# Nanobody variants against a plasmid stabilization system protein

The target is a plasmid stabilization system protein from Desulfovibrionaceae.

Target sequence: MQIRFSPESVEDLKCLYEFIAEHDMDAARATALNLKSAINRFADFPHIGHPLDDLVGVREFVFGRYVIRYMVKEGFVYVLRVWHGREDR

Starting nanobody, numbered sequentially along the chain: QVQLVESGGGVVQPGRSLRLSCAASGFTISDSLMGWYRQAPGKQRELVARIFSLVDVTNYADSVKGRFTISRDNSKNTMYLQMNSLKPEDTAVYYCAANRRSPSSGRYKYWGQGTQVTVSS

Predicted structure:
Amino acid sequence: MQIRFSPESVEDLKCLYEFIAEHDMDAARATALNLKSAINRFADFPHIGHPLDDLVGVREFVFGRYVIRYMVKEGFVYVLRVWHGREDR
Amino acid sequence: QVQLVESGGGVVQPGRSLRLSCAASGFTISDSLMGWYRQAPGKQRELVARIFSLVDVTNYADSVKGRFTISRDNSKNTMYLQMNSLKPEDTAVYYCAANRRSPSSGRYKYWGQGTQVTVSS
């Protein structure tokens, strides 16, 4: 199953990378690569995240301190957002 | 100094393919968010495709999905746009762009000079 990224999720990933990179470039690269590796699992396990009651067809997967919000569509997984933590979203 | 140089444009018939290149200098593309934009006569510049090279994450404008593929070769510090099944509506000047972070001023965007793509019979 293919994985596609919304414009917002691409910007989210870049912003997470840049925020960490201000303090630790190696940690920033590792975090971005680990998030991508976790997202790649959706290709084989599209229902691994829990469904959201208030957003039909939308799921969230928690990876460490990050939350990945996505949808399962016909033929692909659509990554909507990537956030740090679960605070006020 | 940052420089982006596009190449590969030309005149082709509908249904044919072209491959654009964007050679970057003055920075490495591996950690950058880069993209292709296009501007047709009398229209605003529009996003065609973007790539975050570090994690190989891309997104496309709806009008080009399934026909265009953005890619990169980090060893050559070069981004590409493979354009298949070209239509007259794809006629435009194509620009590559890079978003960069400055330690003193935050982020700003760099543009290439553009390369003309003309699709006509």

Every structure and binding outcome here is predicted from a modelled interface, not measured.

## CDR1 and the target helices

The first mutant is L33Y, in CDR1, where binder Leu33 rests against target Lys14. Predicted binding strength for the L33Y variant seems far lower than for the running best, the starting design. No reliable pose emerges, perhaps because the ring needs more room than leucine occupies.

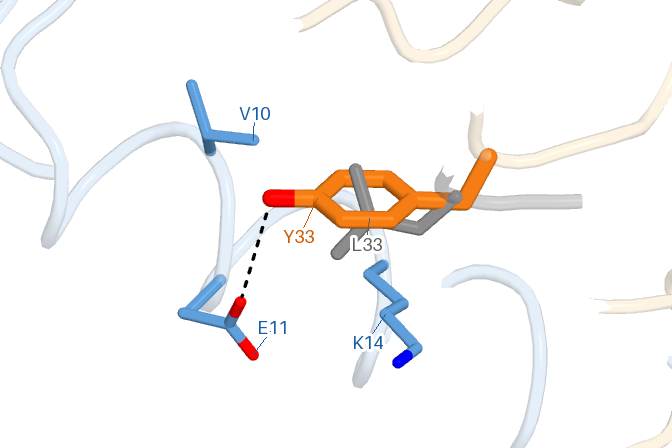
L33Y, with the old side chain gray, the new one orange, and target Val10, Glu11 and Lys14 blue. Here and below, any dashes link polar atoms that lie close in one sampled model; the text counts only contacts that most of the models share.

D31N changes binder Asp31, which packs against and hydrogen-bonds to target Tyr17 and forms a salt bridge with target Arg29. D31N is predicted to weaken binding greatly. The binder cannot be placed with confidence. Asparagine keeps the size but drops the charge, suggesting that the salt bridge matters.

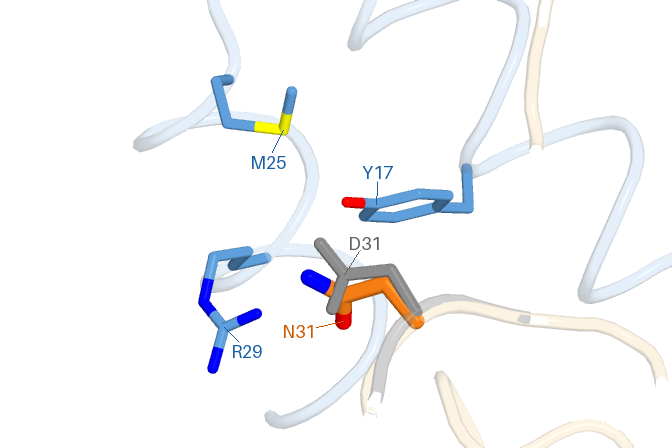
D31N, laid onto the earlier pose, with target Tyr17, Met25 and Arg29.

D31W+L33D replaces both residues, which touch target Tyr17, Arg29 and Lys14. Following D31W+L33D, the modelled complex shows severely impaired binding. Its arrangement is uncertain. Losing the charge at position 31 may contribute, but the two effects cannot be separated.

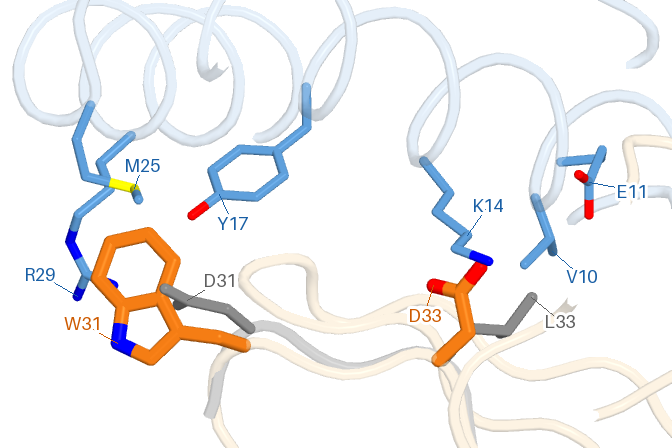
D31W+L33D, laid onto the earlier pose, near target Lys14, Tyr17 and Arg29.

## Nonpolar positions across the loops

V57I lengthens binder Val57, which sits in CDR2 among target Phe5, Val10, Leu13 and Lys36. Binding is computed for V57I, which hurts it badly. No dependable pose results, so this site may be too snug for one more carbon.

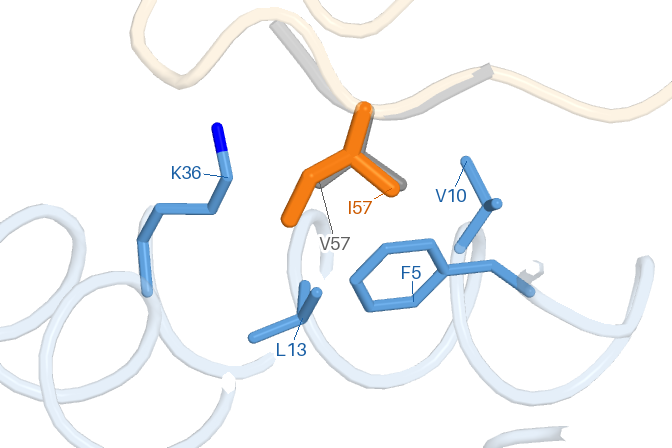
V57I among target Phe5, Val10, Leu13 and Lys36.

V55L alters nearby binder Val55, which touches target Ala32, Leu33 and Lys36 and makes a backbone hydrogen bond to that lysine. After V55L, the binder is expected to bind tighter. Leucine keeps those contacts and also reaches target Leu13, probably filling hydrophobic space that valine leaves open. V55L is carried forward.

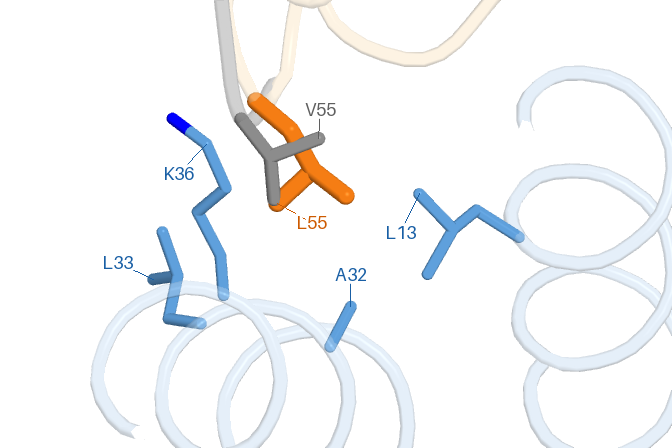
V55L with target Leu13, Ala32, Leu33 and Lys36.

P103W replaces binder Pro103, a CDR3 residue without a lasting target contact. According to the prediction, the P103W variant binds worse than the running best. Tryptophan lies against target Glu18, Phe19 and Glu22. Added contacts alone do not explain the loss, though covering two carboxylates with a large ring may be costly.

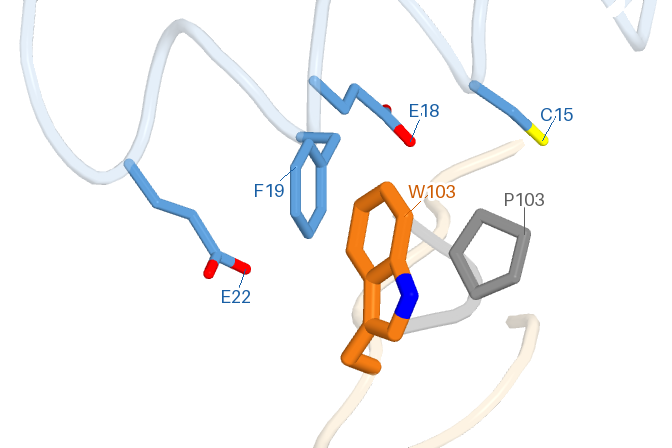
P103W beside target Cys15, Glu18, Phe19 and Glu22.

L33F returns to binder Leu33, the CDR1 neighbour of target Lys14. Computed binding strength for the L33F variant seems much lower than for the running best. As with tyrosine, no trustworthy pose appears, which points to the ring's bulk more than to tyrosine's hydroxyl.

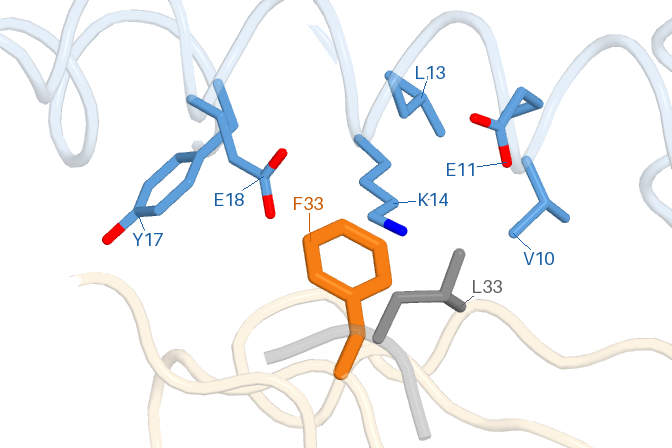
L33F near target Val10, Leu13, Lys14 and Tyr17.

L54I reshapes binder Leu54, a CDR2 residue lying against target Tyr17 and Arg29. L54I is predicted to weaken binding sharply. The complex has no well-defined pose. Isoleucine is equally large but branches nearer the backbone, so shape probably matters here.

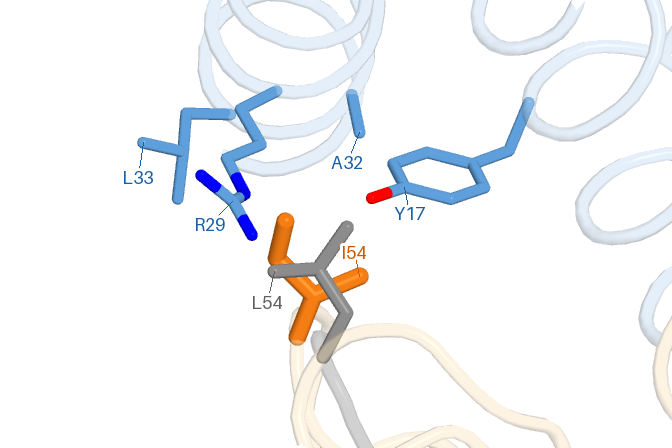
L54I with target Tyr17, Arg29, Ala32 and Leu33.

## CDR3 and the charged helix face

R101H changes binder Arg101, which only grazes target Glu18 in the running best. Following R101H, the modelled complex shows essentially unchanged binding. Histidine packs against target Glu18 and hydrogen-bonds to Glu22, while binder Val57 loses touch with target Val10. These changes may cancel, and the edit is not kept.

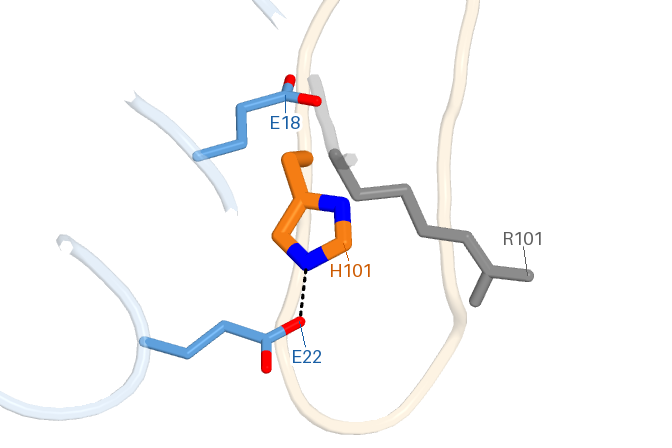
R101H beside target Glu18 and Glu22.

S102Y enlarges binder Ser102, which lightly brushes target Glu18 and Glu22. Binding is modelled for S102Y, which hurts it. Tyrosine retains only a faint contact with Glu22, apparently adding bulk without useful packing.

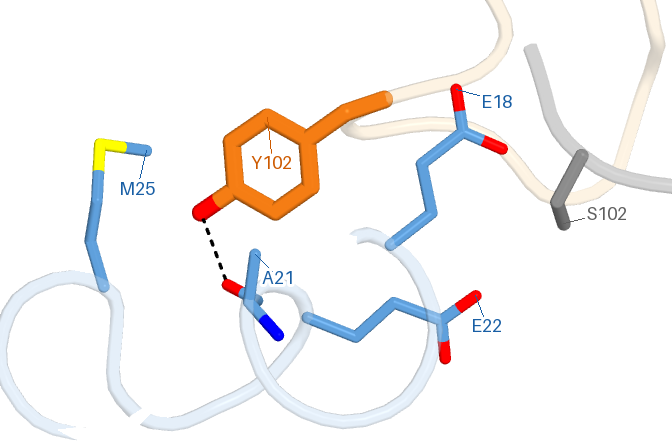
S102Y, with the old binder laid onto the new pose, near target Glu18, Ala21, Glu22 and Met25.

R100G+P103R changes binder Arg100, in marginal contact with target Glu18, and Pro103, which has no steady partner. After R100G+P103R, the binder is predicted to bind tighter. Gly100 skims target Lys14 and Glu18, while Arg103 packs against target Glu18 and Phe19 and forms a salt bridge with Glu22. Elsewhere, binder Asp31 gains a backbone hydrogen bond to target Lys14, binder Arg50 meets target Val10, and binder Arg101 pairs with target Glu18. Arginine may suit this acidic patch better than tryptophan, and glycine may let the loop settle, but neither edit is tested alone. Both are carried forward.

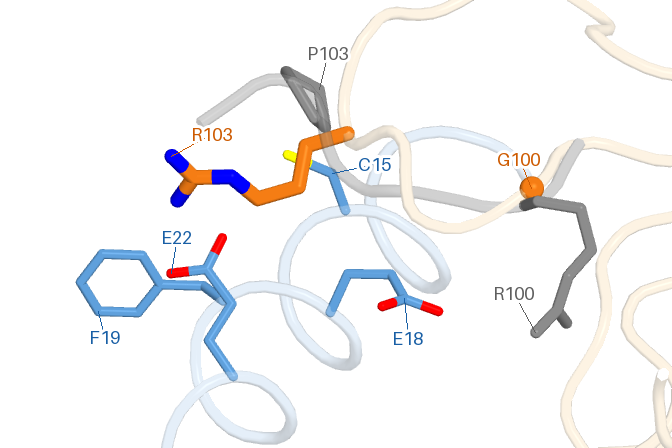
R100G+P103R with target Cys15, Glu18, Phe19 and Glu22.

N99E puts an acid in place of binder Asn99, which makes no persistent target contact. According to the prediction, the N99E variant binds better than the running best. Glutamate forms a salt bridge with target Lys14, plausibly thanks to its charge and longer reach. Binder Arg101 gains packing on target Glu18 and Glu22 and a salt bridge to the latter. Meanwhile, binder Asp31 loses its backbone bond to Lys14, and binder Arg50 its packing on target Val10 and Glu11. N99E is kept.

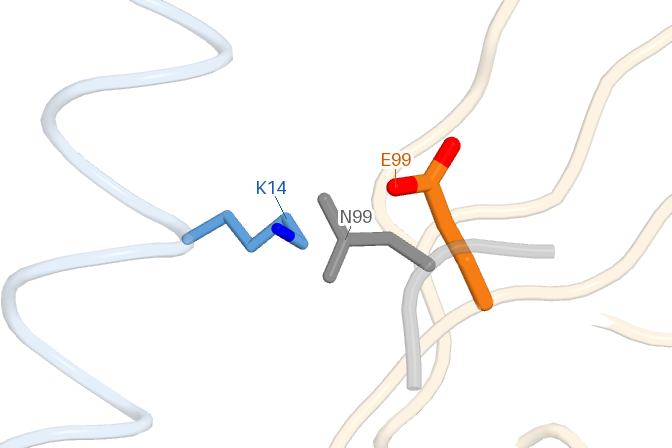
N99E beside target Lys14.

R101Y replaces binder Arg101, now lying against target Glu18 and salt-bridged to Glu22. Predicted binding strength for the R101Y variant seems higher than for the running best. Tyrosine spans target Glu18, Ala21 and Glu22, and binder Arg107 takes over the bridge to Glu22, although binder Phe52 loses target Lys14. Broader packing with the charge pairing preserved is a likely reason; histidine, tried in an earlier background, does not reach Ala21. R101Y joins the running best.

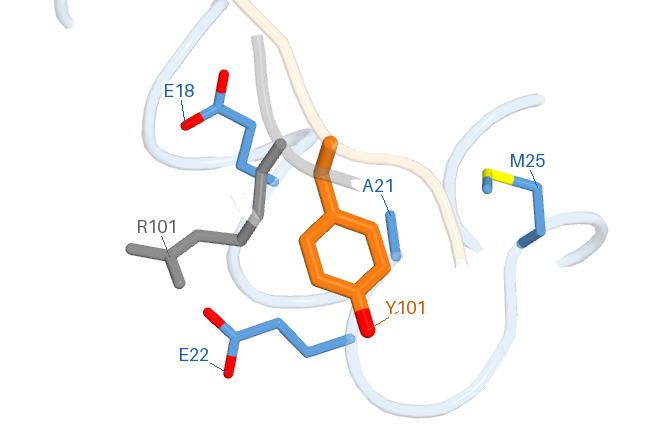
R101Y with target Glu18, Ala21, Glu22 and Met25.

## CDR2 along the target's strand and helices

T58S trims binder Thr58, which sits just within reach of target Phe5 and Val10. T58S leaves predicted binding about unchanged. Serine makes the same faint contacts, and binder Phe52 regains target Lys14. The methyl group seems to matter little, and Thr58 stays.

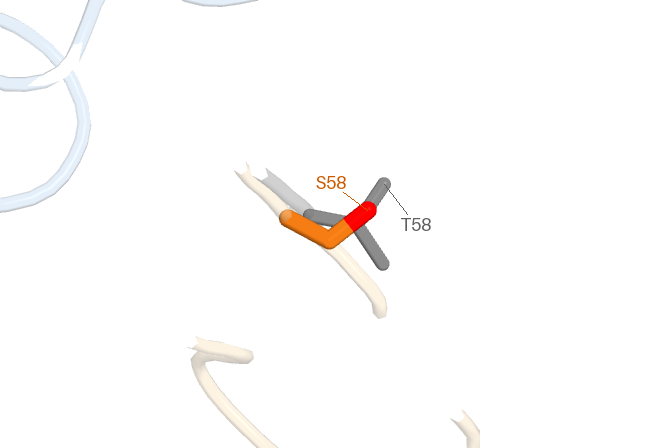
T58S, with no target residue close enough to be drawn.

N59H changes binder Asn59, which hydrogen-bonds to the backbone of target Phe5 and rests on Pro7. Following N59H, the modelled complex shows much the same binding. Histidine reproduces both contacts, apparently serving as an equivalent polar partner, and binder Phe52 again meets target Lys14. Asn59 stays.

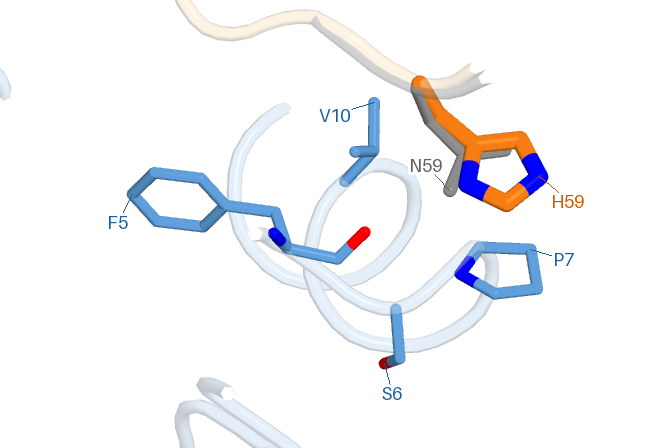
N59H with target Phe5, Ser6, Pro7 and Val10.

L55T shortens binder Leu55, which contacts target Leu13, Ala32, Leu33 and Lys36. Binding is computed for L55T, which hurts it. Threonine keeps the backbone hydrogen bond to Lys36 but loses both target leucines. Together with valine's result, this suggests that the site rewards nonpolar reach.

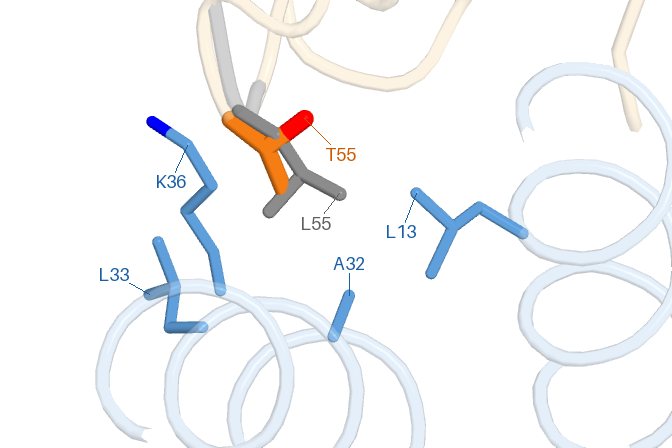
L55T among target Leu13, Ala32, Leu33 and Lys36.

## Salt bridges and their neighbours

D31P+R50Y replaces two charged residues. Binder Asp31 engages target Tyr17 and Arg29, while binder Arg50, in CDR2, pairs with target Glu11 and hydrogen-bonds to the Pro7 backbone. After D31P+R50Y, the binder is expected to bind far more loosely. The pose shifts: Pro31 touches target Arg29 and Leu33, with a backbone hydrogen bond to Arg29, and Tyr50 rests on target Lys14. Binder Leu33 and Phe52 gain contacts, but binder Leu54, Leu55 and Val57 lose target Tyr17, Leu33 and Leu13, respectively. The two lost salt bridges may help align the loops, though neither edit can be singled out.

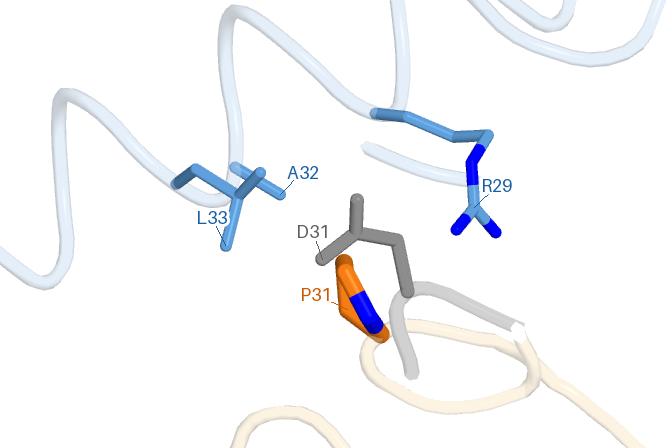
D31P, with the old binder laid onto the new pose, near target Arg29, Ala32 and Leu33.

L54N+R107K changes binder Leu54, now against target Tyr17, Arg29 and Leu33, and binder Arg107, which bridges from CDR3 to target Glu18 and Glu22. According to the prediction, this mutant binds far worse than the running best. No reliable pose is available to interpret. A polar amide may suit the leucine's site poorly, but this pair alone cannot establish that.

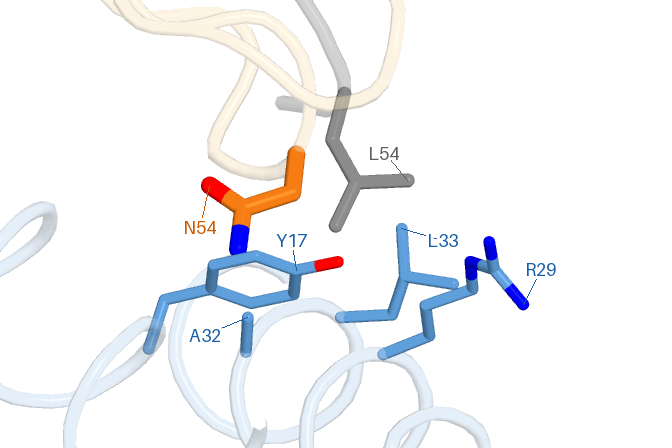
L54N, laid onto the earlier pose, with target Tyr17, Arg29, Ala32 and Leu33.

R107K alone changes only the arginine paired with target Glu18 and Glu22. Predicted binding strength for the R107K variant seems level with the running best. Lysine only brushes the two glutamates, so a nearby positive charge may suffice. The previous loss therefore probably comes mainly from L54N. Arg107 stays.

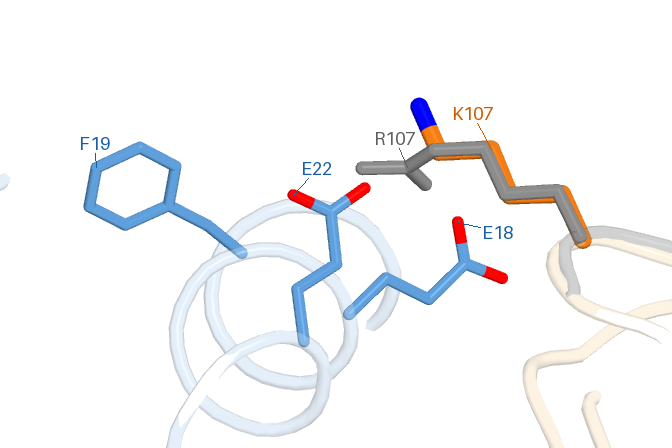
R107K beside target Glu18, Phe19 and Glu22.

## The whole interface

The best design overall carries V55L+N99E+R100G+R101Y+P103R. It is predicted to bind far better than the start, with a confidently modelled interface.

Final sequence: QVQLVESGGGVVQPGRSLRLSCAASGFTISDSLMGWYRQAPGKQRELVARIFSLLDVTNYADSVKGRFTISRDNSKNTMYLQMNSLKPEDTAVYYCAAEGYSRSSGRYKYWGQGTQVTVSS

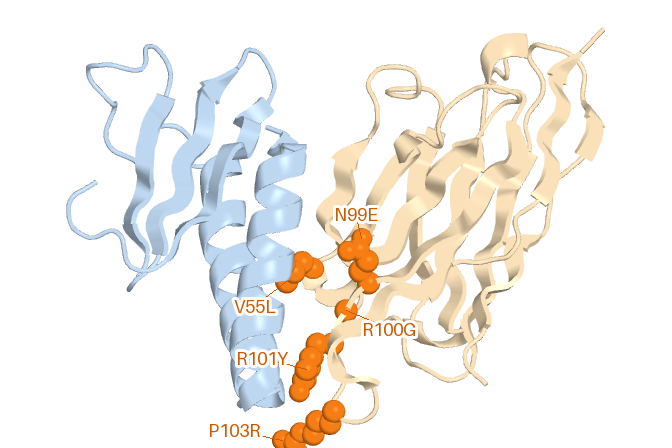
The final complex, with the target pale blue, the binder pale orange, and side chains that differ from the start as orange spheres.

The predictions favor closely fitted hydrophobic packing supported by complementary charges. Binder Phe52, Leu54, Leu55 and Val57 cover the surface formed by target Phe5, Leu13, Tyr17, Ala32, Leu33 and Lys36. Among the residues tried, leucine is preferred at binder positions 33, 54 and 55, and valine at 57. Binder Asp31, Arg50 and Glu99 supply opposite charges for target Arg29, Glu11 and Lys14, respectively.

Near target Glu18 and Glu22, the predictions favor tyrosine at binder position 101 and accept arginine or lysine at 107. Binder Gly100 and Arg103 are favored as a pair, although neither holds a steady contact in the final model. Position 58 accepts threonine or serine, and 59 asparagine or histidine.

The binder changes to avoid, by these predictions, are removing the acid at 31, placing aromatic rings at 33, 102 or 103, using isoleucine at 54 or 57, and putting small polar side chains at 54 or 55.